Scientist: The target is dynein light chain roadblock: MSSEVEETLKRIQSHRGVKGVLILNNDGIPIRSNLSQEDTDTYSALISQLSFKANGIVRTLDEADSLTFLRLRSTKHEIMVAPDKDYILIVIQNPHSK

The starting antibody Fv, numbered sequentially along each chain, is: VH: QVQLVQSGAEVKKPGSSVKVSCKASGGSSSIRGWHWVRQAPGQGLEWMGEIRLLLGRIDYNQRFKGRVTITADESTSTAYMELSSLRSEDTAVYYCARFFYDEDLGYQSIWGQGTLVTVSS VL: DIVMTQTPLSLSVTPGQPASISCRSSQSLVKAFMINTLHWYLQKPGQSPQLLIYEGSNRASGVPDRFSGSGSGTDFTLKISRVEAEDVGVYYCMQKSQNPATFGQGTKLEIK

A model of the two together, with the target as the first chain:
């Protein structure tokens, strides 16, 4: 985990409305989390599967394309997913905090 | 089996236009793009542009400076490439191709047989 | 535009011997989930290009296992473990990470 990633995590965690931050590797395995172990396991399993499928949809529509951002908003919270070359960043927040 | 069959060879004078057709047999999907690639005699491959009808996207290689027009007719599963203001340097074999990703089979690449366009006075 | 540089441009190989072709891109071709948008084609004499390796290392259907691709990011290699007479032709790497799609200059493989 580079120091640049650590600084980014600190900035995200300080924002009002952010309830959790999770980083997965490309296999969906958590490598950093400020959530409980149980919540980490649950979000990593569910969101990694969703992210892989979403990327498949994007590539099916255009083979040269790739997923860059996915947002789920429910009545209770918002889950933002930002996949990258080596990692998947997940932020859980309150969509009404502003 | 999907095959791409292109129109026949053409001889053109400088300053004229050529329109090459490419028909997909065995089915076609509007999701998949149509690509055009050319190859001058003894030279490498050069991508000219693409069209994706479902997404409404057309993209051209700027090297052709607006001389290339790519269209497609999904009802006939046929794509077209028109190159205007022909020069002798445009003498080449013109290929159509379809590139696509399949979740089960992976990346796929299907090419037509090529169409020789000769530009001479 | 992403520039694709192949080396060597010509290769003469004794049958049964290995061959190696290098392709370097001016920008990284790696996308999310470690997917490399680099493909290898063989154009046999008088034929259209045919896909050999897609996304850096995956063999296309029907391609013999003596062909392998490796590399990531900007540096890619196509290897033929034992060259056969049917492998004669021009090999191209291609990127489709962004438009315009671009090809390497080609590597002509001949049998000694």
């Amino acid at each position: 985990m580079s120091s640049e990633v650590e600084e980014t995590l600190k900035r995200i965690q300080s924002h009002r409305g952010v309830k959790g931050v999770l980083i997965l590797n490309n296999d969906g395995i958590p490598i950093r989390s400020n959530l409980s172990q149980e919540d980490t396991d649950t979000y990593s399993a569910l969101i990694s599967q969703l992210s892989f499928k979403a990327n498949g949809i994007v590539r099916t529509l255009d083979e040269a394309d790739s997923l860059t951002f996915l947002r789920l908003r429910s009545t209770k919270h918002e889950i933002m997913v930002a996949p990258d070359k080596d990692y998947i960043l997940i932020v859980i927040q309150n969509p009404h905090s502003k | 089996q999907v095959q791409l069959v292109q129109s026949g060879a053409e001889v053109k004078k400088p300053g004229s236009s050529v329109k090459v057709s490419c028909k997909a047999s065995g089915g076609s999907s509007s999701i998949r793009g149509w690509h055009w690639v050319r190859q001058a005699p003894g030279q490498g491959l050069e991508w000219m542009g693409e069209i994706r009808l479902l997404l409404g996207r057309i993209d051209y290689n700027q090297r052709f400076k607006g001389r290339v027009t790519i269209t497609a007719d999904e009802s006939t599963s046929t794509a077209y490439m028109e190159l205007s203001s022909l020069r002798s340097e445009d003498t080449a074999v013109y290929y159509c191709a379809r590139f696509f990703y399949d979740e089960d089979l992976g990346y796929q690449s299907i090419w037509g047989q090529g169409t020789l366009v000769t530009v001479s006075s | 535009d992403i520039v694709m540089t192949q080396t060597p441009l010509s290769l003469s190989v004794t049958p049964g011997q290995p061959a190696s072709i290098s392709c370097r891109s001016s920008q990284s071709l790696v996308k999310a989930f470690m997917i490399n948008t680099l493909h290898w084609y063989l154009q046999k004499p008088g034929q259209s290009p045919q896909l050999l390796i897609y996304e850096g290392s995956n063999r296309a259907s029907g391609v013999p296992d003596r062909f392998s691709g490796s590399g990531s990011g900007t540096d890619f290699t196509l290897k033929i473990s034992r060259v056969e007479a049917e492998d004669v032709g021009v090999y191209y790497c291609m990127q489709k990470s962004q438009n315009p799609a671009t090809f390497g200059q080609g590597t002509k493989l001949e049998i000694k």

Colleague: All structures and binding effects here are computed, so they are plausible estimates rather than measurements.

Scientist: What happens with heavy arginine 52 to tyrosine and heavy arginine 57 to lysine, in CDR-H2?

Colleague: Predicted binding is about the same, so the starting design remains the template. Heavy Tyr52 gives up salt bridges to target Asp62 and Glu63, but still rests against the former and hydrogen-bonds to the latter. Heavy Lys57 keeps the positive charge and the bridge to target Asp62.

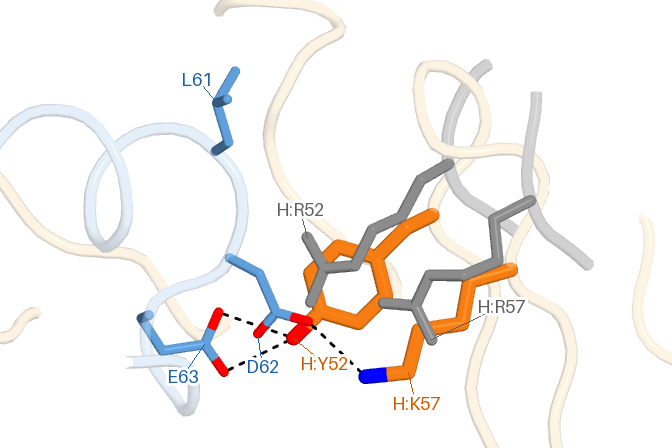
Heavy arginine 52 to tyrosine and arginine 57 to lysine near target Asp62 and Glu63, with old side chains gray, new ones orange and target residues blue. In every panel, a dashed line is a polar contact in that particular model; the text goes by what most predictions agree on, which may be fewer bonds.

Scientist: And light lysine 96 to isoleucine, in CDR-L3?

Colleague: That is expected to reduce affinity. The lysine lies against target Ala64, while the new design has no reliable pose. A branched, uncharged side chain may be a poor match for nearby target Glu63.

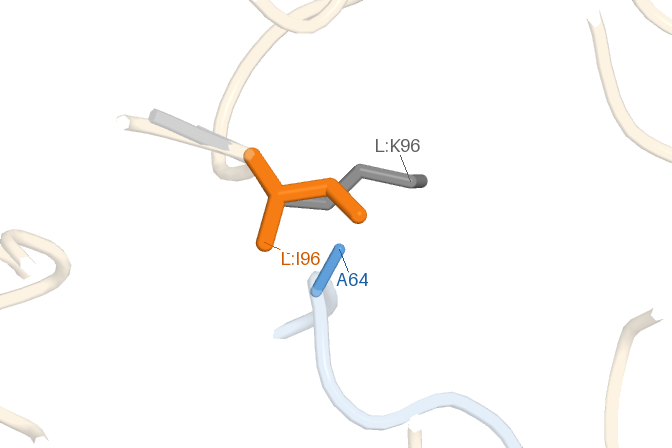
Light lysine 96 to isoleucine beside target Ala64.

Scientist: What about light phenylalanine 33 to histidine in CDR-L1, with light glutamate 55 to tyrosine in CDR-L2?

Colleague: The pair is predicted to impair binding. Light Phe33 nestles among target Ser51, Phe52, Asn55, Pro83 and Ile88, and light Glu55 forms a salt bridge with target Arg59. The new arrangement is uncertain; lost hydrophobic packing, lost charge or both could be responsible.

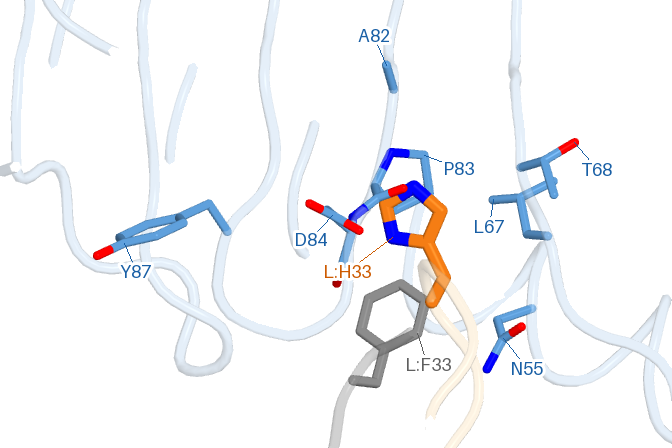
Light phenylalanine 33 to histidine, overlaid on the template's pose near target Asn55 and Pro83.

Scientist: Suppose we combine heavy tyrosine 107 to phenylalanine, in CDR-H3, with light phenylalanine 33 to leucine?

Colleague: Expected affinity hardly moves, and the template stays. Heavy Phe107 still meets target Glu63 without the hydroxyl. Light Leu33 occupies the same partly hydrophobic patch, its backbone hydrogen-bonding to target Asn26 instead of Asp84. Light Lys96 also gains a salt bridge to target Glu63.

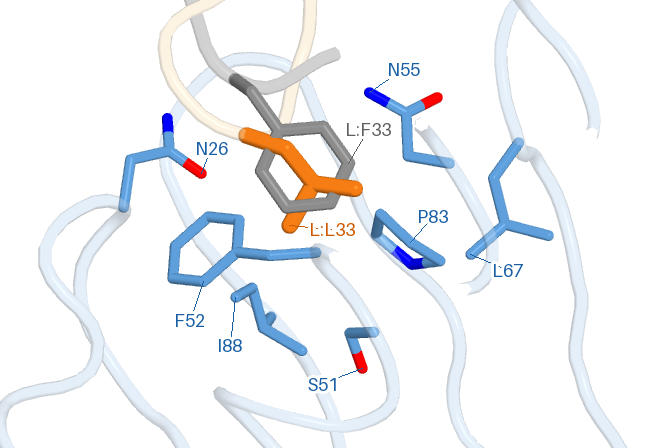
Light phenylalanine 33 to leucine among target Asn26, Phe52, Pro83 and Ile88.

Scientist: How do heavy phenylalanine 99 to arginine and heavy tyrosine 101 to alanine fare in CDR-H3?

Colleague: They are expected to reduce affinity. Both original rings lean on target Glu63, and heavy Tyr101 also contacts target Arg59. Losing that aromatic surface may matter, though this design cannot be placed with confidence.

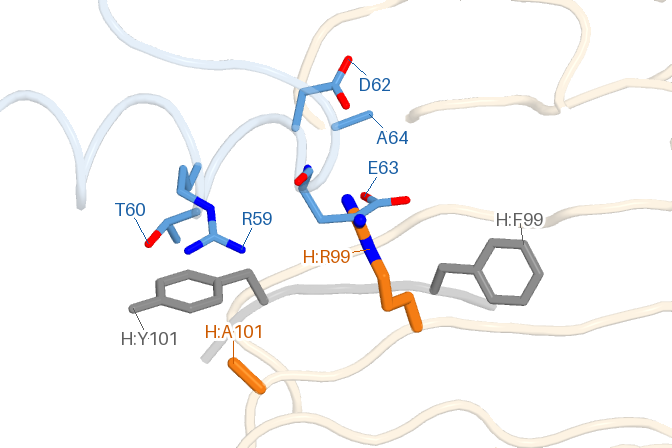
Heavy phenylalanine 99 to arginine and tyrosine 101 to alanine, overlaid on the template's pose near target Arg59 and Glu63.

Scientist: And heavy arginine 52 to aspartate with heavy tyrosine 101 to aspartate?

Colleague: Binding is predicted to be impaired. No dependable pose emerges, but both original residues contact the target's acidic loop at Asp62 or Glu63, which would plausibly repel added carboxylates.

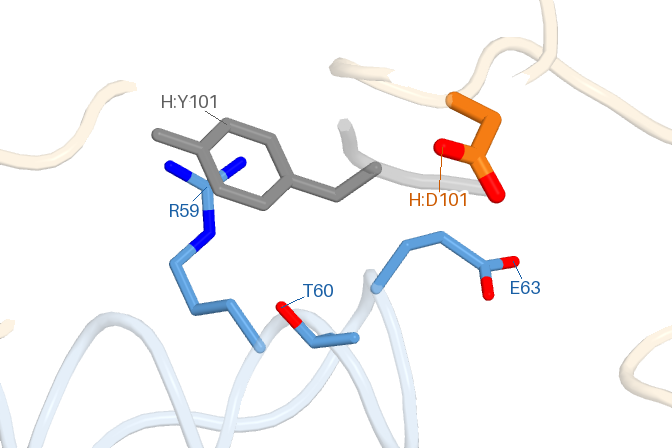
Heavy tyrosine 101 to aspartate, overlaid on the template's pose near target Arg59 and Glu63.

Scientist: What if heavy histidine 35 to leucine, in CDR-H1, accompanies light phenylalanine 33 to leucine?

Colleague: This design is expected to reduce affinity, and its placement is unclear. Light Leu33 is tolerated in the earlier pairing, so suspicion falls on the heavy replacement. Yet heavy His35 only grazes target Glu63, so its contacts do not explain the loss.

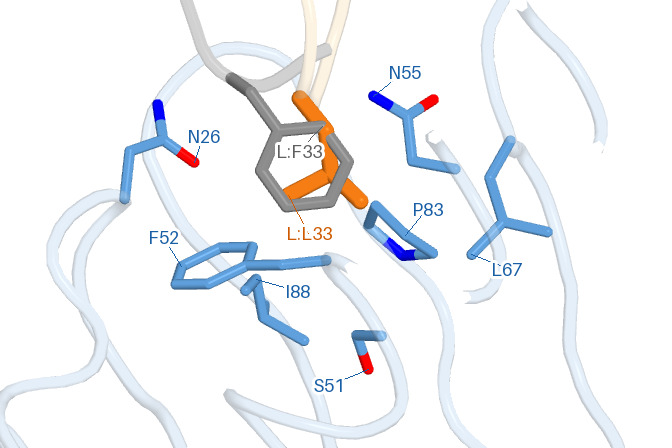
Light phenylalanine 33 to leucine near target Phe52, Pro83 and Ile88.

Scientist: How about heavy tyrosine 107 to arginine with light glutamate 55 to asparagine?

Colleague: Together they are predicted to impair binding. They remove a ring beside target Glu63 and the acidic partner of target Arg59. Without a trustworthy pose or separate replacements, neither can be singled out.

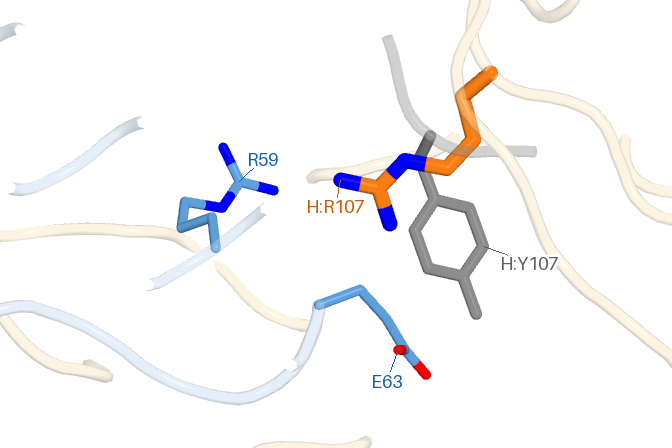
Heavy tyrosine 107 to arginine, overlaid on the template's pose near target Arg59 and Glu63.

Scientist: What does light threonine 37 to phenylalanine do in CDR-L1?

Colleague: It is expected to enhance affinity greatly, and this design becomes the template. The threonine makes no consistent target contact, whereas the ring reaches target Arg59 and Ala64. It probably fills a gap, meeting the arginine's long side chain and the alanine's methyl group.

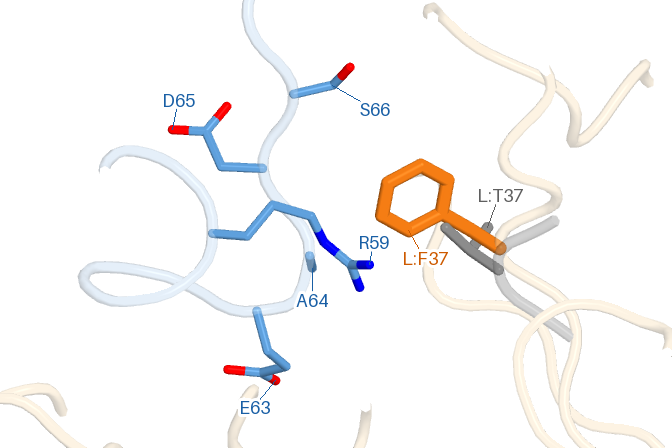
Light threonine 37 to phenylalanine near target Arg59 and Ala64.

Scientist: And light alanine 32 to asparagine, in CDR-L1, with light lysine 96 to arginine?

Colleague: These are predicted to improve binding, and both enter the template. Light Asn32 keeps the alanine's packing against target Pro83 and Asp84, and adds hydrogen bonds to the target backbone at Leu67, Pro83 and Lys85. Light Arg96 trades contact with target Ala64 for a salt bridge to Glu63. Meanwhile, heavy Arg52 loses its salt bridges and hydrogen-bonds to the backbone of target Leu61. Either replacement could supply the gain.

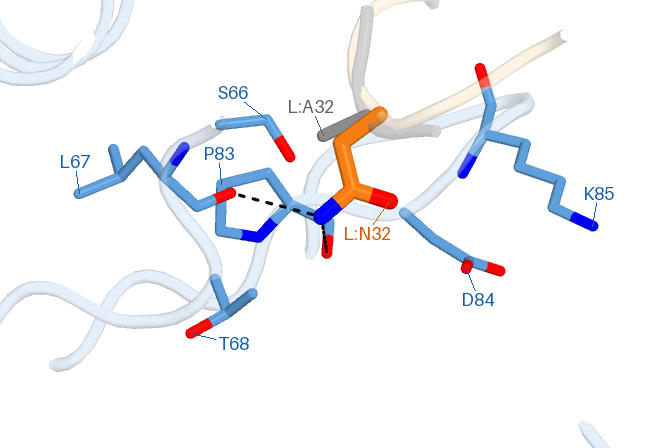
Light alanine 32 to asparagine near target Leu67, Pro83 and Lys85.

Scientist: What about light phenylalanine 37 to tyrosine?

Colleague: Predicted affinity is essentially unchanged, so the template keeps phenylalanine. Tyrosine preserves the packing and adds a hydrogen bond to the backbone of target Asp65, which suggests the ring itself supplies the benefit here.

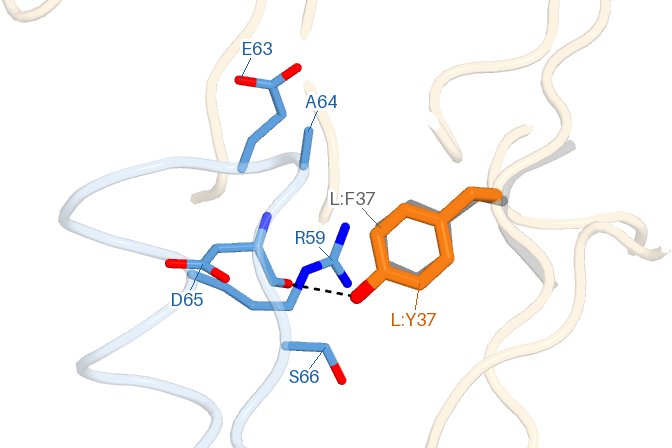
Light phenylalanine 37 to tyrosine near target Arg59, Ala64 and Asp65.

Scientist: And light phenylalanine 33 to valine?

Colleague: That is expected to reduce affinity sharply. No convincing pose remains. Valine is hydrophobic like the tolerated leucine, but shorter and branched closer to the backbone, so it may fail to fill the patch around target Phe52 and Ile88.

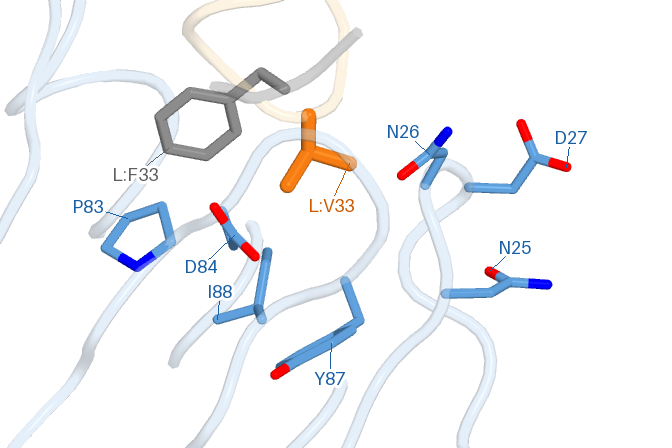
Light phenylalanine 33 to valine near target Asn26, Pro83 and Ile88.

Scientist: What follows from heavy arginine 52 to aspartate with light glutamate 55 to tryptophan?

Colleague: They are predicted to impair binding severely. The geometry is unresolved, but an acid beside target Asp62 and the loss of the salt bridge to target Arg59 are both plausible causes.

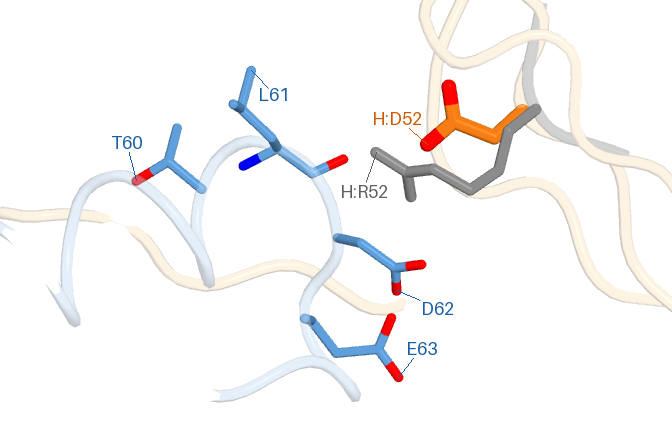
Heavy arginine 52 to aspartate, overlaid on the template's pose near target Leu61 and Asp62.

Scientist: How about light phenylalanine 33 to arginine with light phenylalanine 37 to tyrosine?

Colleague: A large reduction in affinity is expected. Light Arg33 hydrogen-bonds to target Ser51 and keeps the backbone bond to Asp84, but loses packing against target Phe52, Leu67 and Ile88. Since light Tyr37 alone is neutral, the likely cause is putting a charge into this largely nonpolar patch.

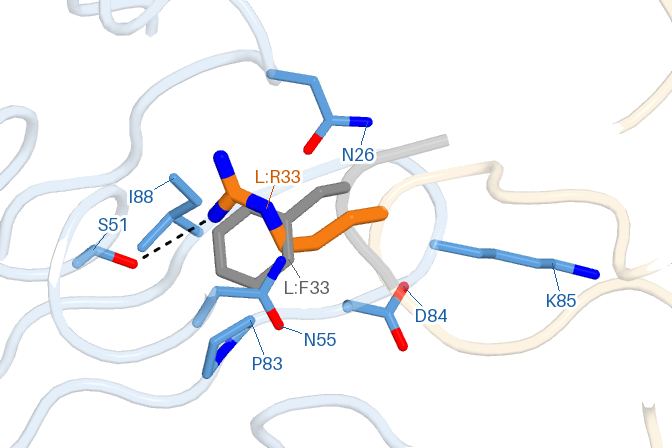
Light phenylalanine 33 to arginine near target Ser51, Pro83 and Asp84.

Scientist: And heavy phenylalanine 100 to methionine in CDR-H3, with light methionine 34 to glycine in CDR-L1?

Colleague: This design is predicted to improve binding and becomes the template. Heavy residue 100 only brushes target Glu63 either way. Light Gly34 loses packing against target Lys85 and Asp86 but keeps the backbone hydrogen bond to Lys85, while heavy Arg52 regains its bridge to target Asp62. Glycine might let the loop settle more easily, but the contacts do not clearly explain the gain or assign it to either replacement.

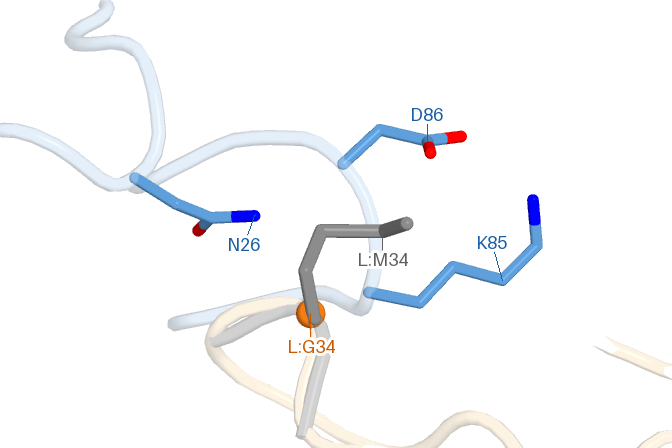
Light methionine 34 to glycine near target Lys85 and Asp86.

Scientist: What about heavy glutamate 103 to leucine in CDR-H3, with light valine 30 to threonine in CDR-L1?

Colleague: Binding is predicted to stay much the same, so the template stands. Heavy Leu103 exchanges a salt bridge with target Lys53 for packing against Gly56, and light Thr30 retains little of the valine's contact with target Lys85. Neither original contact appears essential.

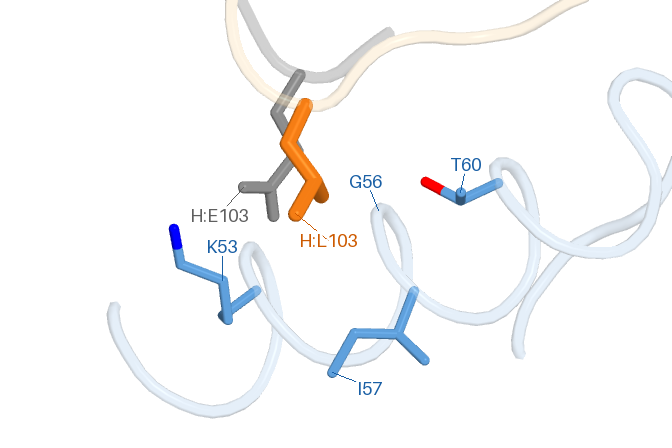
Heavy glutamate 103 to leucine near target Lys53 and Gly56.

Scientist: Which design comes out best overall?

Colleague: The one carrying light Asn32, Gly34, Phe37 and Arg96 with heavy Met100, which is expected to enhance affinity greatly over the start: VH: QVQLVQSGAEVKKPGSSVKVSCKASGGSSSIRGWHWVRQAPGQGLEWMGEIRLLLGRIDYNQRFKGRVTITADESTSTAYMELSSLRSEDTAVYYCARFMYDEDLGYQSIWGQGTLVTVSS VL: DIVMTQTPLSLSVTPGQPASISCRSSQSLVKNFGINFLHWYLQKPGQSPQLLIYEGSNRASGVPDRFSGSGSGTDFTLKISRVEAEDVGVYYCMQRSQNPATFGQGTKLEIK

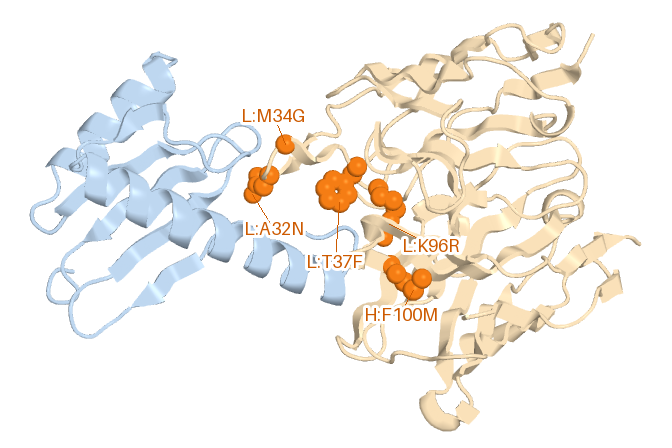
The final complex, with the target pale blue, the binder pale orange and side chains that differ from the start as orange spheres.

Scientist: So what does this target want from a binder?

Colleague: The predictions favor an aromatic ring at light 37 against target Arg59 and Ala64, and a sizeable hydrophobic residue at light 33, phenylalanine or perhaps leucine. They favor light Asn32 bonding to the target backbone together with light Arg96 pairing with target Glu63, and light Gly34 together with heavy Met100. They also support keeping heavy 57 basic for target Asp62, light 55 acidic for target Arg59, and heavy 99, 101 and 107 aromatic, though that evidence comes from paired replacements. They argue against valine or arginine at light 33, isoleucine at light 96, and probably acids facing target Asp62 and Glu63.